A nanobody against a Bacillaceae antibiotic biosynthesis monooxygenase

The starting design is a nanobody (VHH) set against an antibiotic biosynthesis monooxygenase from Bacillaceae, or possibly one domain of it.

Target sequence: MIITTFRIAVPEENAVGFEQKFSNRSKLVDQAPGFISFKLLKTKTTAGLEYILLTEWESREDHENWVRSRAHSKIHEAKTHNPLPGGITEVFEIICN

Starting nanobody: QVQLVESGGGLVQAGGSLRLSCVVSGSDSNLNNMGWYRQAPGKQRELVAAIISETFTKYVDSVKGRFTISKDNAKKTVYLQMNSLKPEDTADYFCNLFDLLGAGADVWGQGTQVTVSS

Modelled complex:
Amino acid sequence: MIITTFRIAVPEENAVGFEQKFSNRSKLVDQAPGFISFKLLKTKTTAGLEYILLTEWESREDHENWVRSRAHSKIHEAKTHNPLPGGITEVFEIICN
Amino acid sequence: QVQLVESGGGLVQAGGSLRLSCVVSGSDSNLNNMGWYRQAPGKQRELVAAIISETFTKYVDSVKGRFTISKDNAKKTVYLQMNSLKPEDTADYFCNLFDLLGAGADVWGQGTQVTVSS
Repeated sequence: MIITTFRIAVPEENAVGFEQKFSNRSKLVDQAPGFISFKLLKTKTTAGLEYILLTEWESREDHENWVRSRAHSKIHEAKTHNPLPGGITEVFEIICN
Repeated sequence: QVQLVESGGGLVQAGGSLRLSCVVSGSDSNLNNMGWYRQAPGKQRELVAAIISETFTKYVDSVKGRFTISKDNAKKTVYLQMNSLKPEDTADYFCNLFDLLGAGADVWGQGTQVTVSS
């Protein structure tokens, strides 16, 4: 089982609109094979307000299959180099619980 | 499936303006995961501007105050208004649909060329 995270800094004036985006989100990922859960996490650091989009999956392969199912471009030079400025993606293996 | 078609590129003098358009087909989204990227010859593709939510847009520092991203949900179109253009803005410009839950899974258009002459 794995956890994936996407961390992004959001200015406080934009916080309500950002949170509402996920309150009314499409539940398409919830139907993906191996999907377990989604949580939107909020924290405040010395650098400001941050959010983590957290998903849990039965396996790394299930998460990778979901990612591939969302890629629609067939352009050969289409690169996966696409961080939003300030966005960080991480993948964690669950060791115990 | 989802397709993105960019238009509005061309040749313009430094200090001039252009408006790029990106028409989205095959998606029911409200255009809240859309961005513009550019790639100059010999360089990596870079973010120019993104719509992340109804009230959250992001710009690279080099275009801040000169470029504006906007959308028209009824026309399923995303715009990039480019003012005070500089020769350094010369690039292929690409529209992008991104998915934050898809860990960067993307749809790209074919691009439109912008050339800024001095």

The complexes are modeled, and every binding outcome is a prediction drawn from them, not a measurement. Residues are numbered sequentially along each chain, not by an antibody scheme.

The nanobody's CDR3 reaches the target's strands, with Leu100 against Phe6 and Leu53, and Leu101 against Phe38 and Leu53. Around them, binder Asp99 forms a salt bridge with target Arg70, Leu101 makes a backbone hydrogen bond to target Trp66, and Phe98 and Leu100 rest on target Leu84. CDR1 and CDR2 meet a target helix, where Asn32, Asn33 and Ile52 all hydrogen-bond to its Lys21, and Ile52 also lies against its Phe18. Binder Phe56 covers target Val10, Pro11 and Asn14, while framework residues Tyr37, Leu47 and Trp108 lean on the target loop that carries Asn82 and Pro85.

Each variant is built on the current lead, the best design so far, and compared with it. Swaps always refer to the binder.

1. If I52L is applied, binding is predicted to go down. Ile52 in CDR2 lies against target Phe18 and makes a backbone hydrogen bond to Lys21, whereas the leucine variant cannot be placed on the target with confidence. Leucine is just as large and hydrophobic but branches one carbon farther out, so I infer that shape matters here. The starting design remains the lead.

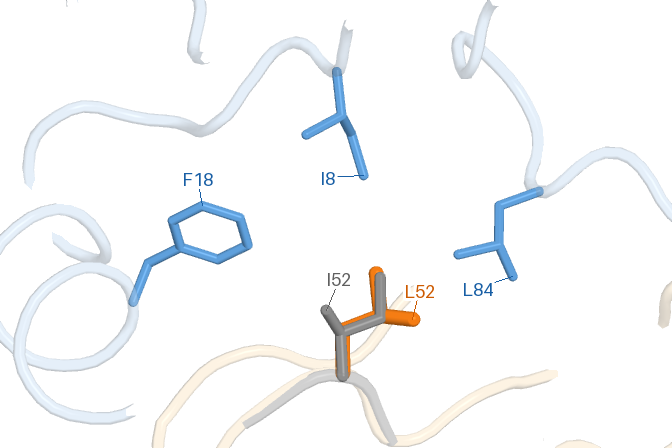
I52L laid onto the earlier design's pose near target Ile8, Phe18 and Leu84, with the old side chain gray, the new one orange and target residues blue. Here and below, any dashes link polar atoms that lie close in one sampled model; some don't hold up in repeat predictions, and the text doesn't count them.

2. The variant I52T/S53G/F98H is probably a worse binder, by prediction, and is dropped. It has no reliable pose. Threonine keeps the branching of Ile52 but offers target Phe18 less hydrocarbon, glycine removes a serine that grazes target Gly17, Phe18 and Lys21, and histidine puts a polar ring where Phe98 meets target Leu84. Any of these could contribute, and the variant does not separate them.

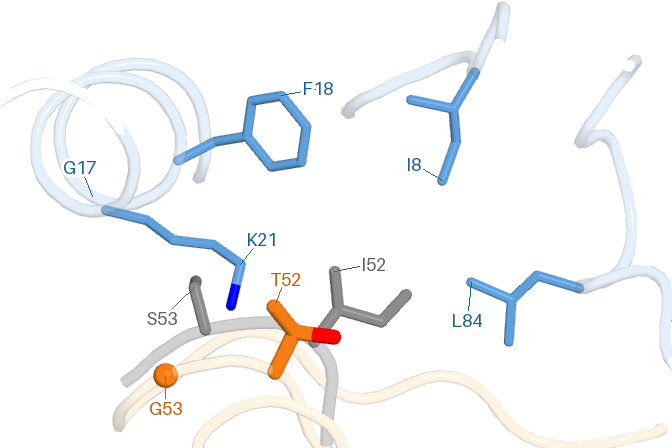
I52T and S53G laid onto the earlier design's pose, with target Ile8, Gly17, Phe18, Lys21 and Leu84.

3. With S29A in place, predicted binding falls, and the swap is not kept. Ser29 in CDR1 has no lasting contact with the target, yet the alanine variant loses its well-defined placement. The hydroxyl might help shape the loop, but the contacts offer no explanation.

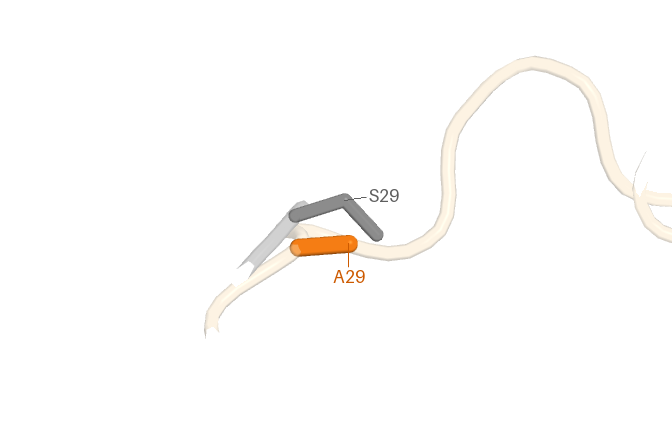
S29A laid onto the earlier design's pose, with no target residue near enough to draw.

4. With F98L, computed binding comes out weaker than for the current lead, which stays. Phe98, early in CDR3, rests against target Leu84, and with leucine there the model settles on no clear arrangement. Since leucine is also hydrophobic, the loss suggests that the ring's breadth or flatness matters, either against the target or in supporting CDR3.

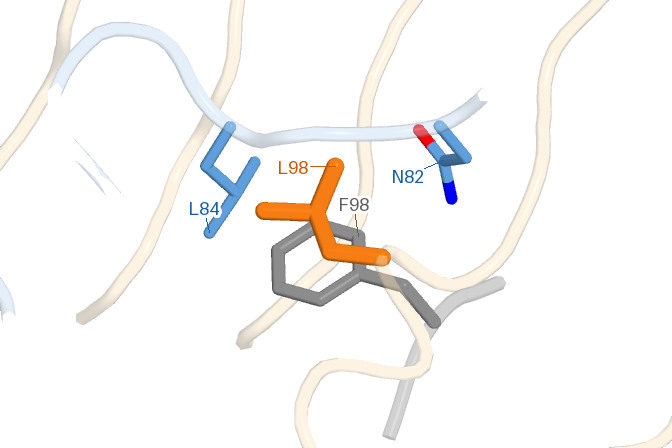
F98L laid onto the earlier design's pose beside target Asn82 and Leu84.

5. If N96Y is applied, binding is expected to drop, so Asn96 stays. It sits at the base of CDR3 without steadily touching the target, and the tyrosine variant has no trustworthy pose. A large ring may crowd the foot of the loop, though no lost contact accounts for the result.

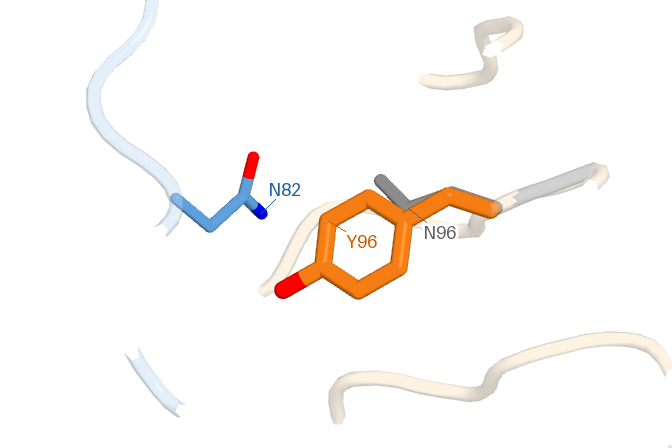
N96Y laid onto the earlier design's pose near target Asn82.

6. N33S gives what is probably a better binder in the model, and it becomes the current lead. Asn33 in CDR1 hydrogen-bonds to target Lys21, and serine keeps that bond with a shorter side chain. Elsewhere, the packing of binder Phe98 on target Leu84 drops away. The contacts show no obvious gain, but a compact hydroxyl may fit more easily beside a lysine that several binder residues share.

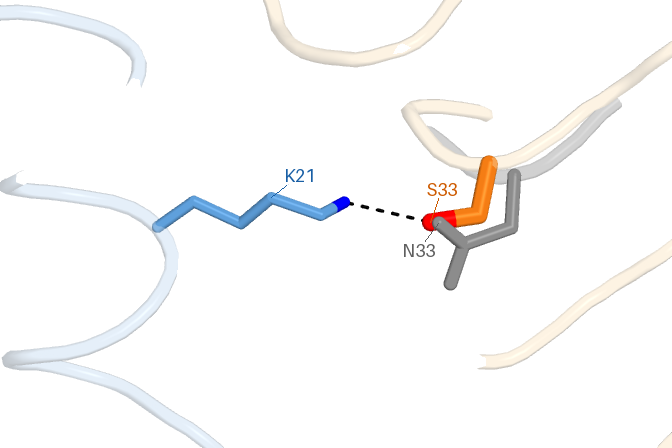
N33S and target Lys21.

7. With D106G in place, predicted binding rises, and this variant takes over as lead. Asp106 in CDR3 only brushes target Arg70, Ala71 and His72, with no salt bridge to the arginine, and glycine just grazes Ala71. Farther along the loop, the backbone hydrogen bond from binder Leu101 to target Trp66, seen at the start but not steady in the preceding lead, returns. My reading is that glycine lets CDR3 settle while shedding a charge that had no firm partner.

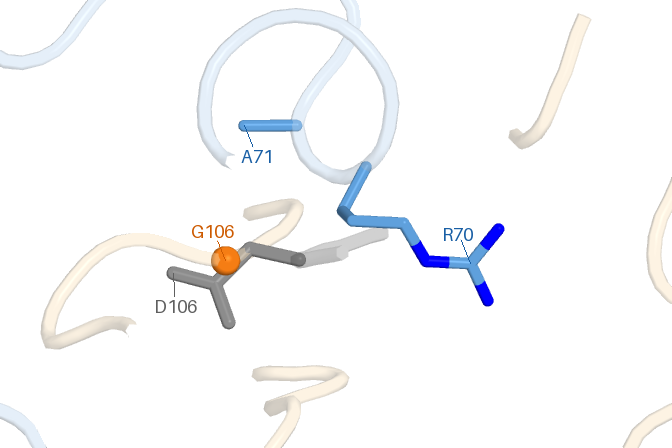
D106G next to target Arg70 and Ala71.

8. With L100I/L101F/G102D, predicted binding comes out far weaker than for the current lead, and none of the swaps is kept. In the lead, Leu100 contacts target Phe6, Phe22, Leu53 and Leu84, Leu101 contacts Phe38 and Leu53, and Gly102 lightly touches Val67. The variant cannot be positioned reliably. It reshapes one side chain in this hydrophobic cluster, enlarges another and adds a charge alongside, so both poor fit and the cost of burying a carboxylate are plausible.

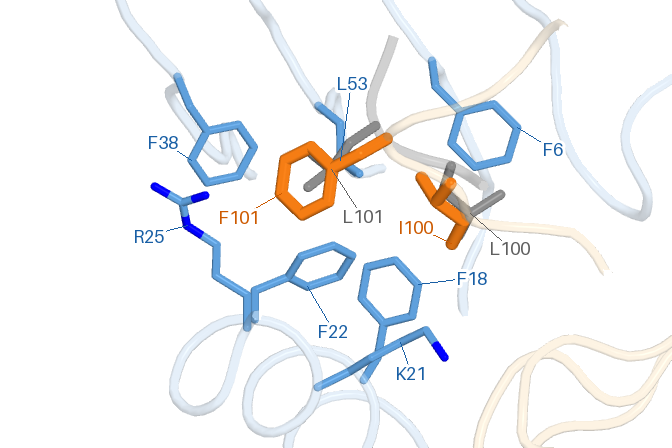
L100I and L101F among target Phe6, Phe18, Lys21, Phe22, Arg25, Phe38 and Leu53.

9. If I52E/F98D/G106S is applied, binding is predicted to go down sharply, and the lead is unchanged. In that lead Ile52 lies against target Ile8, Phe18 and Pro85, and Phe98 is back on Leu84 and also touches Pro85. The variant, which has no dependable pose, presents carboxylates to both nonpolar patches, where they would give up water for little return. That seems the likely problem, although replacing the flexible Gly106 near target Ala71 could add to it.

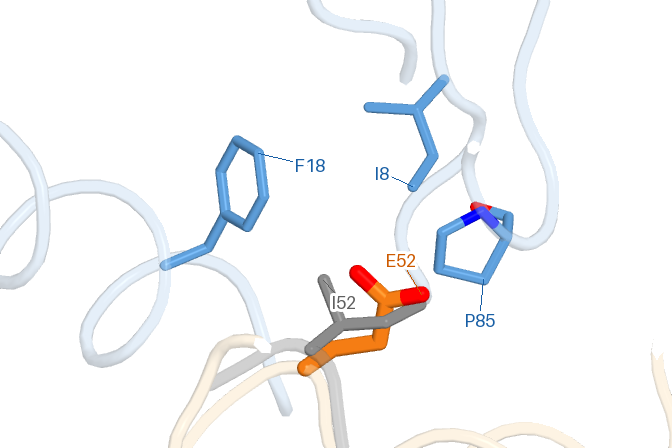
I52E laid onto the earlier design's pose, facing target Ile8, Phe18 and Pro85.

10. A103R is probably a neutral change for predicted binding and is not adopted. Ala103 in CDR3 touches target Val67, and arginine keeps that contact while reaching His63 and Thr89. Binder Ser53 also comes to rest on target Phe18. There is evidently room for a long side chain, but the arginine forms no salt bridge, and desolvating its charge may cancel the extra packing.

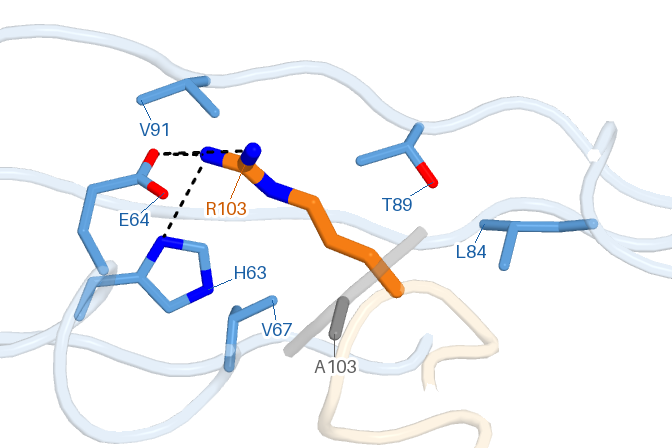
A103R with target His63, Glu64, Val67, Leu84, Thr89 and Val91.

11. With I52D/F56Q/A103S in place, computed binding falls a long way, and the variant is discarded. No convincing pose emerges. Every swap makes a nonpolar contact more polar: Ile52 against target Ile8, Phe18 and Pro85, Phe56 against Val10, Pro11 and Asn14, and Ala103 against Val67. The blame cannot be divided, but the result fits the idea that CDR2 needs hydrophobic side chains for this surface.

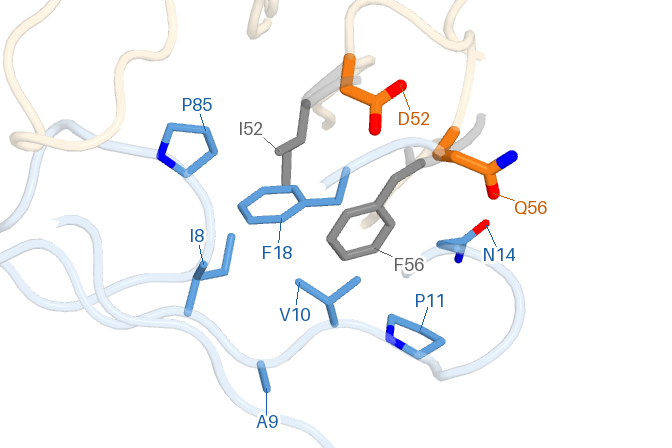
I52D and F56Q laid onto the earlier design's pose, with target Ile8, Ala9, Val10, Pro11, Asn14, Phe18 and Pro85.

12. With F98Y/A103R, modeled binding comes out weaker than for the current lead, which is retained. Tyr98 keeps the contact with target Leu84 but loses Pro85, Arg103 reaches target Thr89 as well as Val67, and binder Ile52 slips off target Ile8. Since A103R alone is about neutral, suspicion falls on the tyrosine.

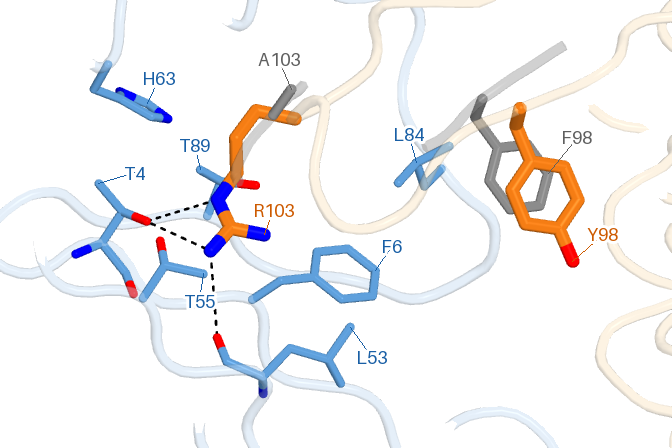
F98Y and A103R with target Thr4, Phe6, Leu53, Thr55, His63, Leu84 and Thr89.

13. If F98Y is applied alone, binding is predicted to go down, so Phe98 stays. The tyrosine is therefore enough to cause a loss. It lies against target Leu84 and Pro85 just as phenylalanine does, and the contacts do not reveal the reason. The added hydroxyl may be awkward in a nonpolar spot, which together with the leucine result suggests a preference for a plain aromatic ring.

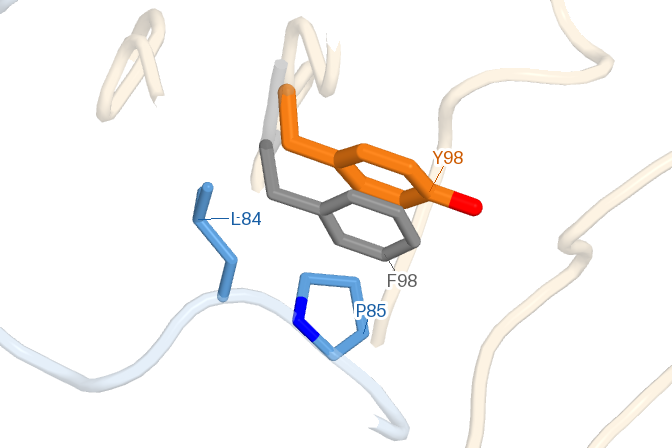
F98Y against target Leu84 and Pro85.

14. G102A/A103R is probably a better binder, by prediction, and becomes the current lead. Where Gly102 only skims target Val67, alanine nestles against Trp66, Val67 and Arg70 on the helix. Arg103 again extends from Val67 to His63 and Thr89, while binder Leu100 loses touch with target Phe22. Because the arginine alone changes little, the gain likely depends on the new methyl group, which may fill a gap and steady the loop. G102A is not tested alone, so the two could be cooperating.

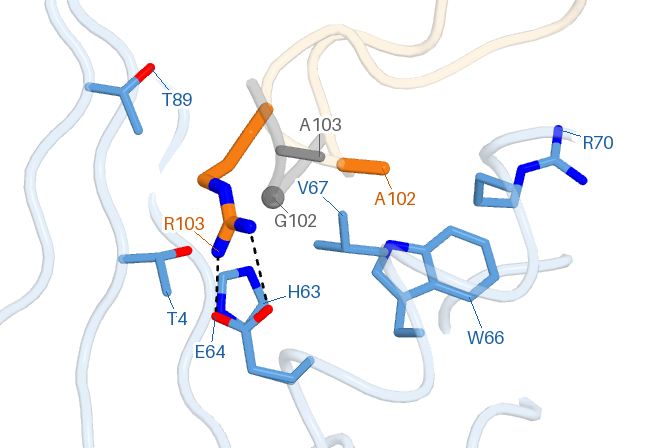
G102A and A103R with target Thr4, His63, Glu64, Trp66, Val67, Arg70 and Thr89.

15. With T55D in place, predicted binding stays level, and the lead does not change. Thr55 in CDR2 hydrogen-bonds to target Asn14, and the aspartate variant keeps a link to that residue through a backbone hydrogen bond. One polar contact appears to stand in for another, with the charge tolerated at this position.

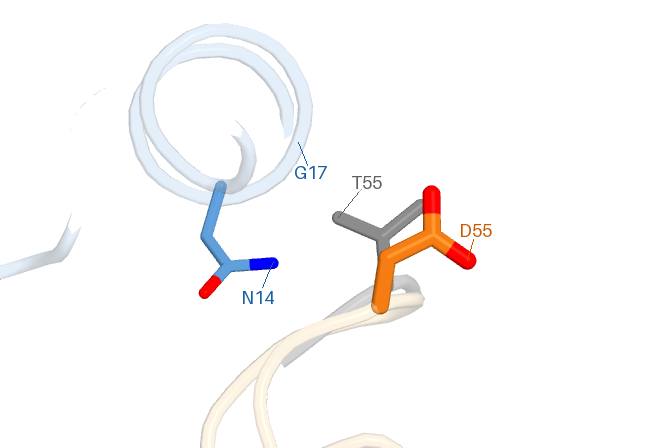
T55D beside target Asn14 and Gly17.

16. With N30D/T55D/R103F, predicted binding comes out stronger than for the current lead, and all three swaps are kept. Position 30 in CDR1 makes no steady target contact before or after, and Asp55 again has its backbone hydrogen bond to target Asn14. Phe103 gives up Val67, keeps His63 and Thr89, and adds Thr4 and Val91 on the target's strands, while binder Leu100 regains target Phe22. An uncharged ring plausibly suits this surface better than arginine. With T55D neutral alone, R103F is the likeliest contributor, but it is not isolated and N30D could act indirectly.

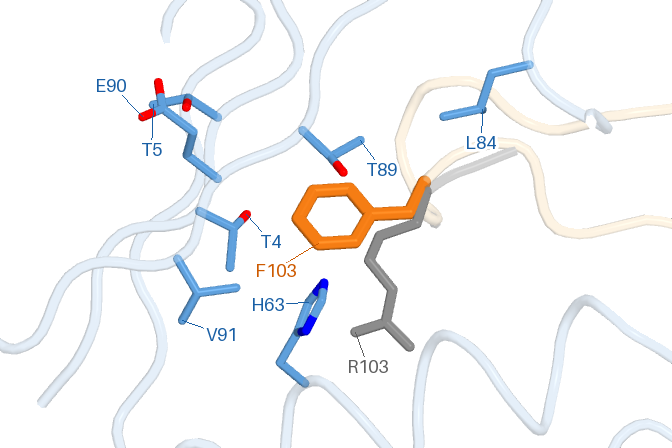
R103F with target Thr4, Thr5, His63, Leu84, Thr89, Glu90 and Val91.

This variant is the best of the run. It carries N30D/N33S/T55D/G102A/A103F/D106G relative to the start, has a confidently modeled interface, and is predicted to bind far better.

Final nanobody: QVQLVESGGGLVQAGGSLRLSCVVSGSDSDLNSMGWYRQAPGKQRELVAAIISEDFTKYVDSVKGRFTISKDNAKKTVYLQMNSLKPEDTADYFCNLFDLLAFGAGVWGQGTQVTVSS

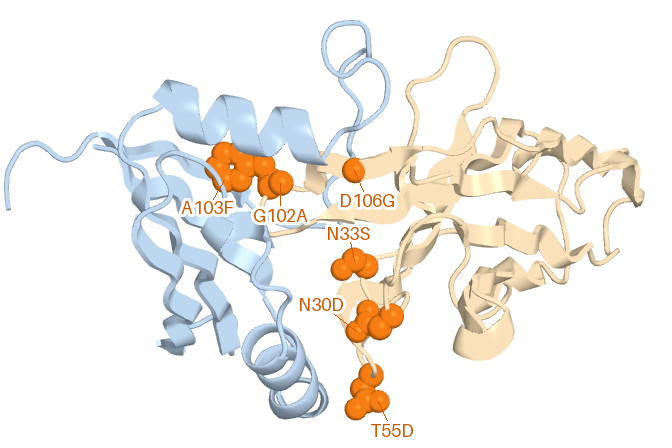
The whole final complex, with the target pale blue, the binder pale orange and the side chains that differ from the start as orange spheres.

For this target, the predictions favor a hydrophobic CDR3 held by a few polar contacts. Binder Leu100 and Leu101 cover target Phe6, Phe22, Phe38 and Leu53. A small alanine at 102 fits against the Trp66–Arg70 stretch of helix, and phenylalanine at 103 spans target Thr4, His63, Thr89 and Val91. Glycine is preferred to aspartate at 106. Phenylalanine is preferred to leucine or tyrosine at 98, even though its packing is not a steady feature of the final interface. In CDR2, the favored designs keep Ile52 on target Ile8 and Phe18, and Phe56 on Val10, Pro11 and Asn14.

The polar anchors are the salt bridge from binder Asp99 to target Arg70, the backbone bond from Leu101 to target Trp66, and the hydrogen bonds to target Lys21 from Asn32, Ser33 and Ile52. Position 55 accepts either threonine or aspartate beside target Asn14. The predictions argue against leucine at 52, against combinations that put charged or polar groups on the nonpolar patches, and against assuming that residues without target contacts, such as binder Ser29 and Asn96, are free to change.